The target was the BMERB domain-containing protein from Clupeocephala, possibly just one domain of it.

Target sequence: FLRRLRQDEVEELRCEMLEMRDMFQEEEVYQLQELRLQLEQANKTCRVLQYRLRKAERRSIRVAQTGQVDGELVRTMEHDIKVRPPVSLCVHVVLLKLTHHKQKVKALA

Starting binder: SMAEIARAHLEFLREVRENLREARRNLPPSMSREERRELKEIIDEMIGVINEFERLARIVFRNPRISDEGKLEFIEAVFDELDVLFG

Modelled complex:
């Protein structure tokens, strides 16, 4: 019986999951839809946060470029940008960790 | 196994959260008070998203009615959202 779980059996299981979704009680169907909506809301939040983050970083760079500050402030800002661009570095490190985690999940699956 | 995948996923989310906390702690002191406050708020909201992904993951992984394929689809959906957040 288990020997017959092949690509066709995977497709049959997917179809059964879709049928179970249709047969779910209204509350259970609502809970699954709520999970999906929460993920979509998280996507909208992520896009807003990414935009706000990029805008905040551009504003910091623009102040340094306009040159209406004294030289000590400019040197301080240039040092902090070069030594500690912490949000951009964090984003890059997280993206590298995400790539590694995706590969680990694929290997374990 | 799905148990190994679930453990790895939760550990990964914990690592992302710690990286965000570190970035929050290391904001440059030369940054204006308004800019630092705005970035701290953004980072705190990003941490909130990570906390929500962890909560949802625990619900999904603990639900025996969700197949292993369904659990993997959830994980991949989170990957897509994280690509948006950090890409």

All the structures and outcomes here were predicted by computation, and none was measured in an experiment.

The first mutant changed arginine 65 to serine, in a binder loop where the arginine formed a salt bridge with the target's Glu28. Seemingly, its predicted affinity was about the same as the starting design's, and the edit was not kept. The serine only grazed the target's Phe24, Glu27 and Glu28. New hydrogen bonds from binder Ser67 to target Glu28, and a salt bridge from binder Glu73 to target Arg36, may have compensated.

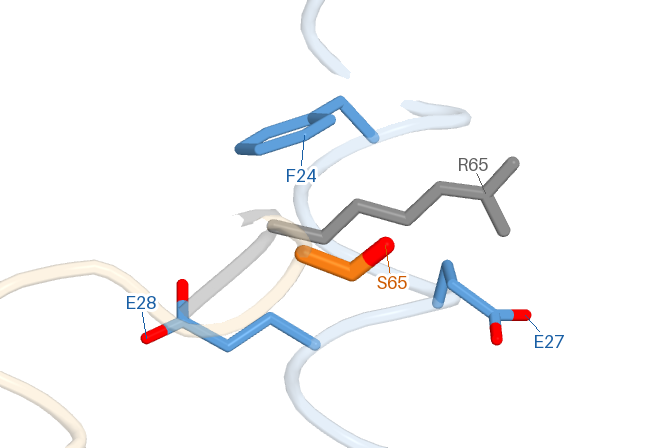
Arginine 65 to serine, with the old side chain in gray, the new one in orange and the target's Phe24, Glu27 and Glu28 in blue. Dashes in these pictures mark polar contacts in a single prediction; some don't hold up in repeat predictions, and the text doesn't count them.

Next came histidine 9 to tyrosine, in the binder's first helix, where the histidine hydrogen-bonded to the target's His101. In comparison to the starting design, this mutant showed a large loss of predicted affinity and was dropped. It could not be placed reliably on the target, so I can only suppose that the longer ring did not fit where histidine made its bond.

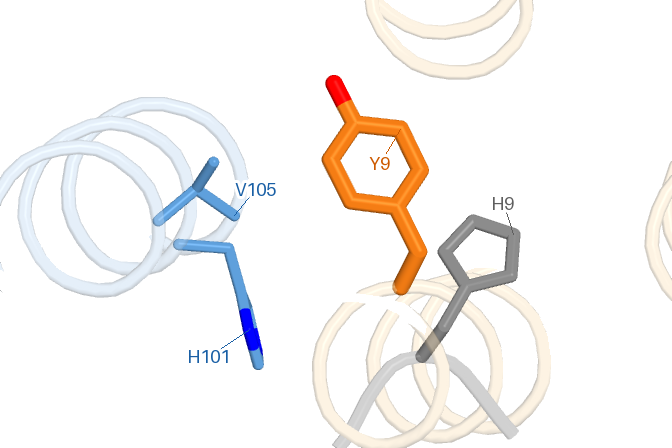
Histidine 9 to tyrosine, with the target's His101 and Val105.

In the binder's second helix, phenylalanine 53 to leucine replaced a ring that rested against the target's Leu39 and Ala42. In a word, the prediction was neutral, and phenylalanine stayed. Leucine only brushed target Leu39, and the salt bridge from binder Glu35 to target Arg59 disappeared. Apparently neither the full ring nor that bridge was essential.

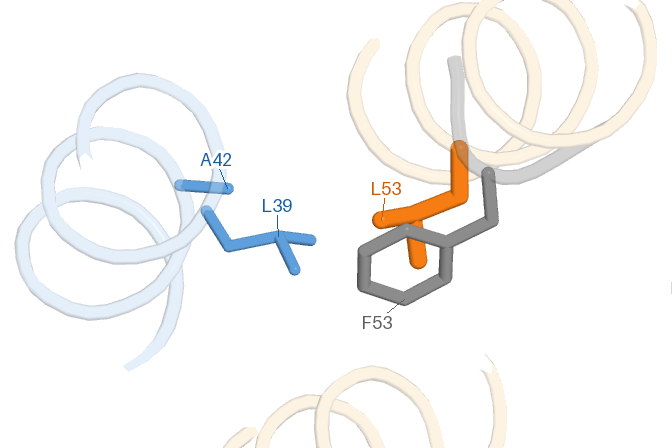
Phenylalanine 53 to leucine, with the target's Leu39 and Ala42.

Glutamate 35 to glutamine removed the charge from that same second-helix partner of the target's Arg59. The mutant's predicted affinity was higher, and it became the best design so far. Glutamine hydrogen-bonded to the backbone of target Ala56, and the backbone of binder Ser67 gained a bond to target Glu28. An amide can donate a hydrogen bond, as a charged carboxylate cannot, which may have been worth more here than the salt bridge.

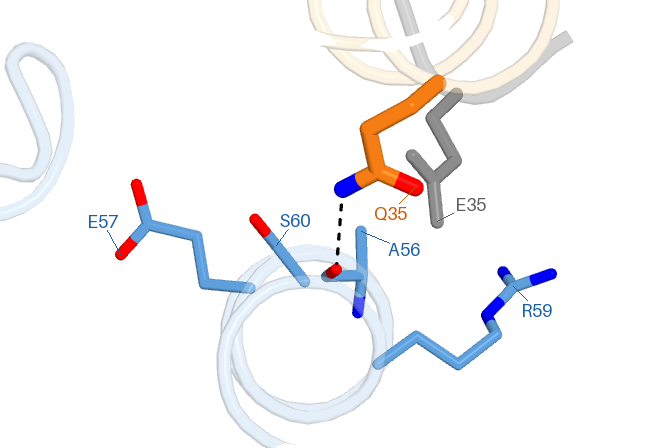
Glutamate 35 to glutamine, with the target's Ala56, Glu57, Arg59 and Ser60.

With Gln35 carried forward, leucine 82 to phenylalanine enlarged a side chain in the binder's third helix that lay against the target's Leu98. Compared with the best design so far, the mutant lost predicted affinity and was set aside. The ring still met Leu98, but binder Gln35 lost its backbone partner. The extra bulk may have nudged the binder out of position, despite new hydrophobic contacts elsewhere.

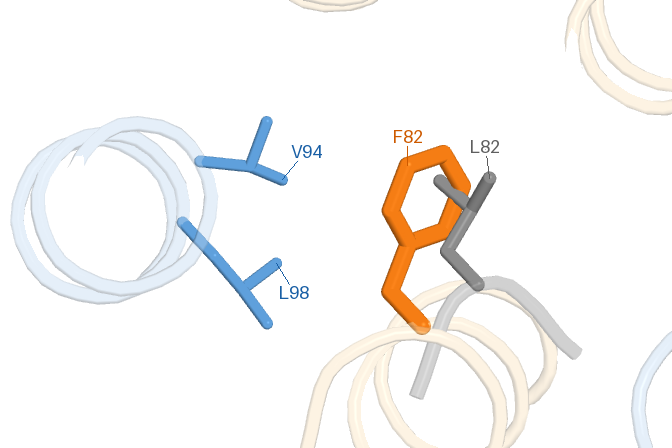
Leucine 82 to phenylalanine, with the target's Val94 and Leu98.

Glutamate 4 to isoleucine altered the start of the binder's first helix, where the glutamate leaned on the target's Leu108. I'd sum up the computed result as neutral, and the edit was left behind. Isoleucine touched the same leucine and nothing new, suggesting that this peripheral spot had little more to offer a hydrophobic residue.

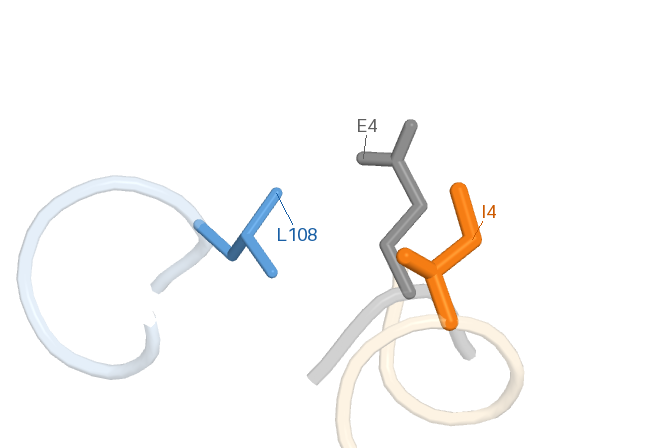
Glutamate 4 to isoleucine, with the target's Leu108.

A turn further along, alanine 8 to tyrosine put a ring where a methyl group had touched the target's Lys104. Predicted affinity appeared lower than for the best design so far, so alanine remained. Tyrosine still lay against Lys104, and binder Asn19 picked up target Val94. These contacts did not explain the loss, though the ring may have been awkward to accommodate.

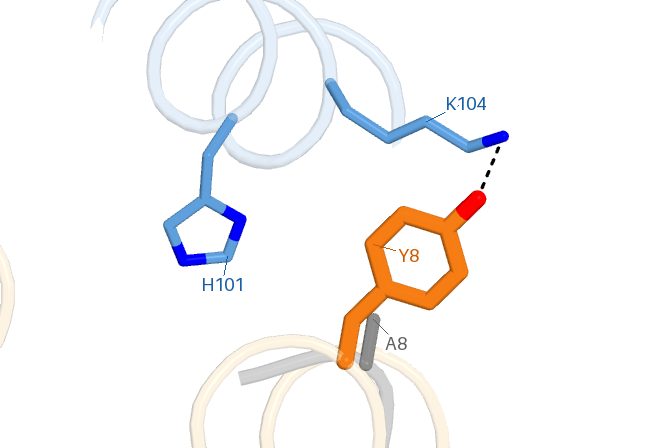
Alanine 8 to tyrosine, with the target's His101 and Lys104.

Isoleucine 42 to glycine removed a side chain in the binder's second helix that nestled against the target's Arg52 and Leu53. Relative to the best design so far, predicted affinity fell steeply, and the edit was discarded. Glycine scarcely reached target Leu49, the hydrogen bonds from binder Gln35 and Ser67 vanished, and binder Phe53 left target Ala42. The edit probably both opened a cavity and loosened the helix.

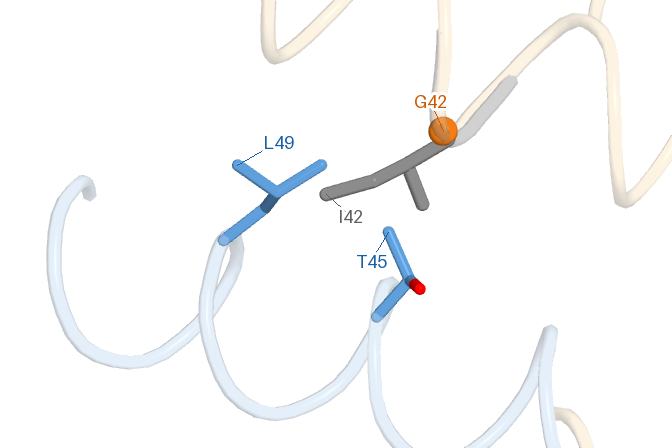
Isoleucine 42 to glycine, with the old binder laid onto the new pose and the target's Thr45 and Leu49 drawn.

Alanine 8 to glycine took away the first-helix methyl group beside the target's Lys104. The prediction, in a word, was worse, and alanine again stayed. Glycine lost that contact and only skimmed target His101. Since tyrosine had also done worse, the site seemed to suit a small side chain that favors a helix.

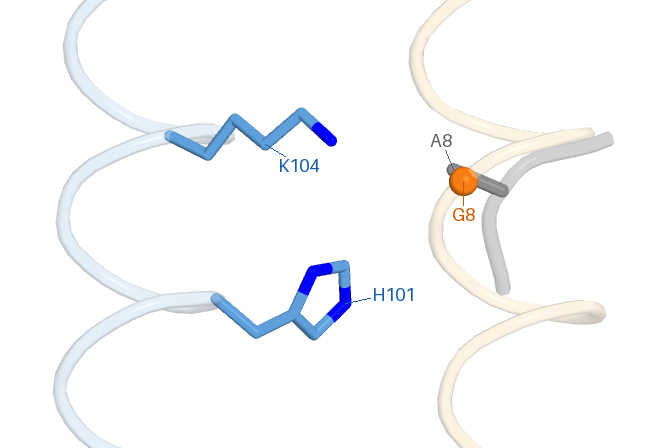
Alanine 8 to glycine, with the target's His101 and Lys104.

Phenylalanine 12 to tyrosine added a hydroxyl to a ring in the binder's first helix, seated among the target's Lys97, Leu98 and His101. Its modelled affinity was lower than that of the best design so far, and it went no further. Tyrosine kept those neighbors and hydrogen-bonded to the backbone of target Val94, while binder Val84 lost target Cys46. Burying the hydroxyl may have cost more than the new bond repaid.

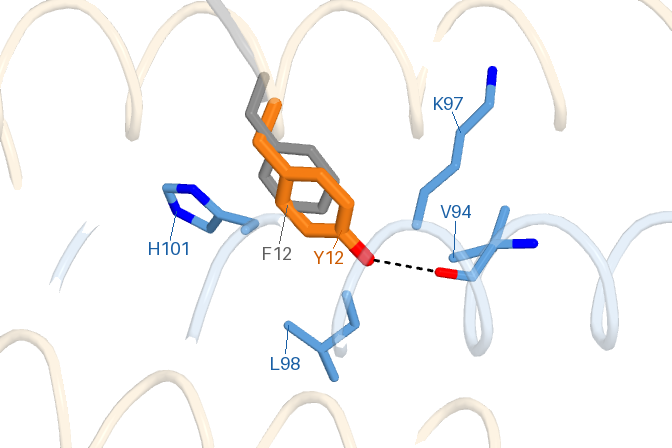
Phenylalanine 12 to tyrosine, with the target's Val94, Lys97, Leu98 and His101.

Glutamate 52 to leucine changed a residue in the binder's second helix that only grazed the target's Gln38. This mutant showed a gain in predicted affinity and took over as the best design so far. Leucine made only glancing contact with target Gln38 and Ala42, too little to explain the gain. Perhaps it helped to shed an unpaired charge beside a hydrophobic patch, or to steady the helix.

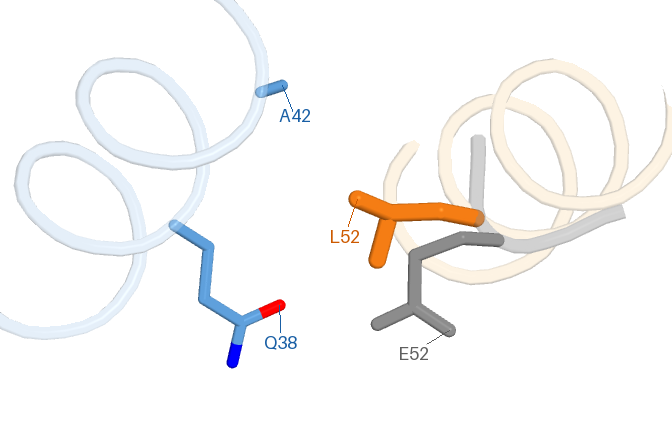
Glutamate 52 to leucine, with the target's Gln38 and Ala42.

On the binder now carrying Gln35 and Leu52, serine 30 to aspartate changed a loop residue that had no lasting contact with the target in this design. Neutral was the word for this prediction, and serine was retained. Aspartate found no steady partner either, so the charge probably just faced solvent.

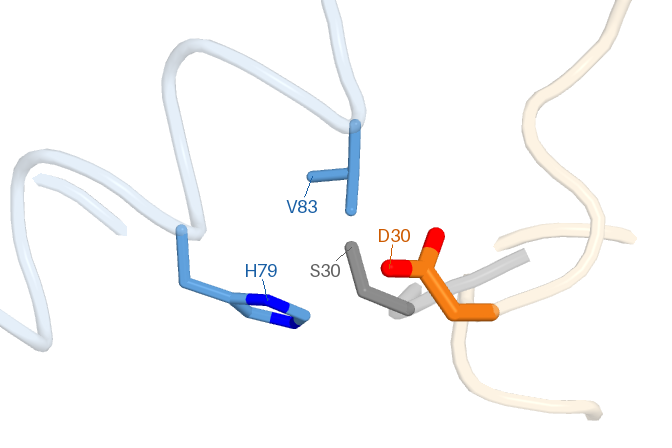
Serine 30 to aspartate, with the target's His79 and Val83.

Arginine 65 to serine was then tried in this background, where the binder's loop arginine lay against the target's Phe24. Once again, predicted affinity seemed to match the best design so far, and arginine stayed. Serine lightly touched target Glu27 and Glu28, while binder Ile66 gained target Gln31. The loop appeared able to trade one contact for another at little cost.

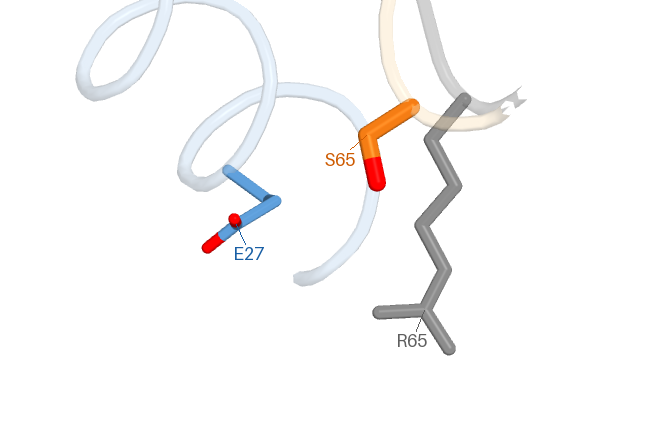
Arginine 65 to serine, with the old binder laid onto the new pose and the target's Glu27 drawn.

Leucine 39 to alanine shortened a side chain in the binder's second helix that sat against the target's Ala56. Next to the best design so far, the mutant suffered a large predicted loss and was rejected. Alanine made no consistent contact and the binder shifted, with its Phe74 leaving target Leu39 and its Glu81 leaving target Asn43. Such distant effects suggested that the leucine helped seat the whole binder.

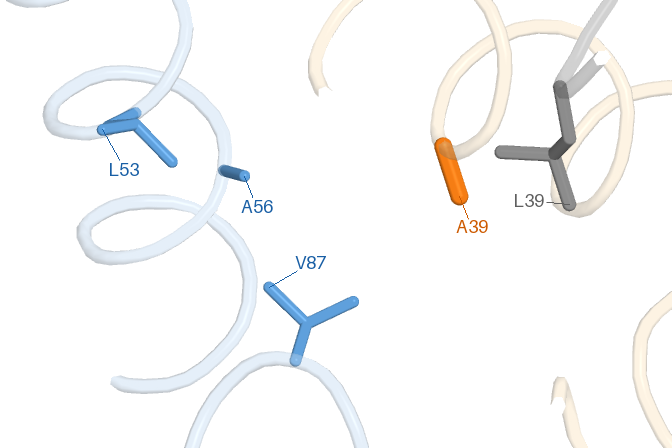
Leucine 39 to alanine, with the target's Leu53, Ala56 and Val87.

Methionine 46 to asparagine put a short polar group in the binder's second helix, where methionine had covered the target's Leu49. The computed verdict was much worse, and methionine remained. Asparagine hardly reached Leu49. It probably left a gap and stranded an amide in greasy surroundings, and it is also a poor helix former.

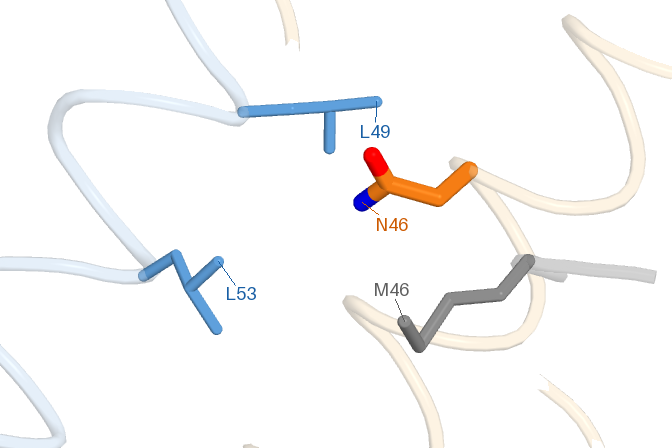
Methionine 46 to asparagine, with the target's Leu49 and Leu53.

Next door, glutamate 45 to isoleucine replaced a binder residue that both touched the target's Leu49 and formed a salt bridge with its Arg52. Affinity was predicted to be lower than for the best design so far, and the edit was not adopted. Isoleucine kept the Leu49 contact but could not pair with arginine, and binder Gly87 lost its backbone bond to target Arg54. Glutamate presumably suited the spot by offering both a short hydrocarbon stretch and a charge.

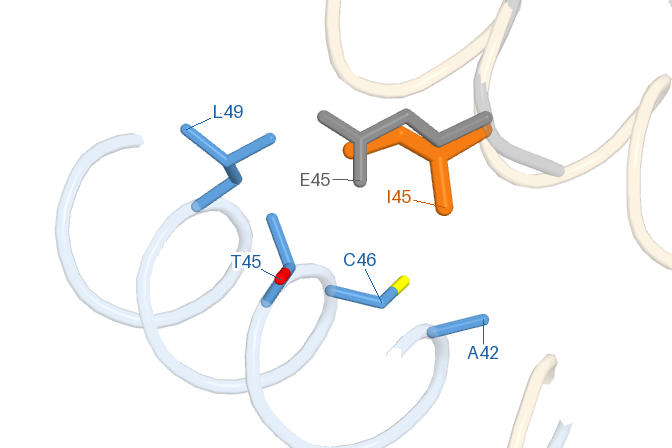
Glutamate 45 to isoleucine, with the old binder laid onto the new pose and the target's Ala42, Thr45, Cys46 and Leu49 drawn.

Glutamate 81 to serine trimmed a residue in the binder's third helix that pressed against the target's Asn43 and hydrogen-bonded to it. In comparison to the best design so far, the mutant gained predicted affinity, and the edit was kept. Serine preserved the hydrogen bond, while binder Phe74 reached target Leu35 and binder Arg65 paired with target Glu28. A small, neutral side chain may have let the helices settle together more comfortably.

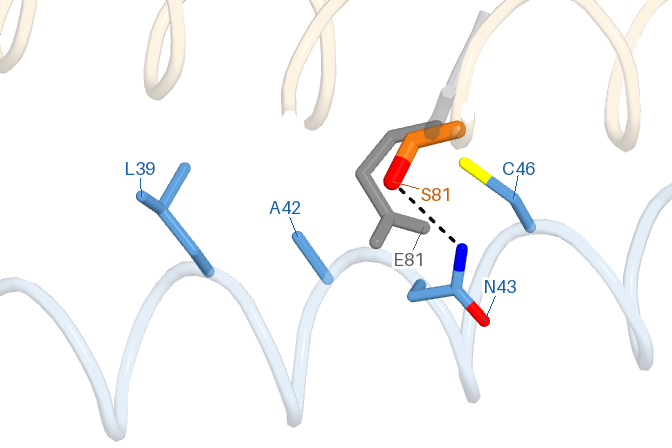
Glutamate 81 to serine, with the target's Leu39, Ala42, Asn43 and Cys46.

The best design overall combined glutamate 35 to glutamine, glutamate 52 to leucine and glutamate 81 to serine. It was predicted to bind far better than the starting design, with a confidently modelled interface.

Final binder: SMAEIARAHLEFLREVRENLREARRNLPPSMSREQRRELKEIIDEMIGVINLFERLARIVFRNPRISDEGKLEFIEAVFDSLDVLFG

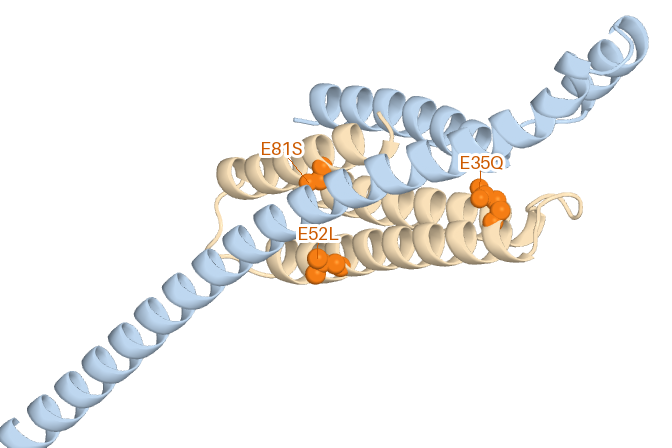
The whole final complex, with the target in pale blue, the binder in pale orange and the side chains that differ from the start as orange spheres.

For this target, the predictions favored well-fitted hydrophobic side chains along its helices. The binder's Leu39, Ile42 and Met46 covered the target's stretch from Leu49 to Ala56, and shortening any of them was very costly. Around the target's Leu98 and His101, the preferred binder residues were histidine at 9, phenylalanine at 12 and leucine at 82, with alanine at 8 beside target Lys104. Binder Phe79, Leu85 and Phe86 also lined the interface but were never varied.

Among the glutamates, the predictions favored keeping binder Glu45 opposite the target's Arg52, but preferred a neutral hydrogen-bonding residue at binder positions 35 and 81, and leucine at 52. Binder positions 4, 30, 53 and 65 tolerated the substitutions tried. The things to avoid were glycine in the contact helices, small or polar replacements in the hydrophobic center, and added bulk at positions 8, 9, 12 and 82, even when it brought a new hydrogen bond.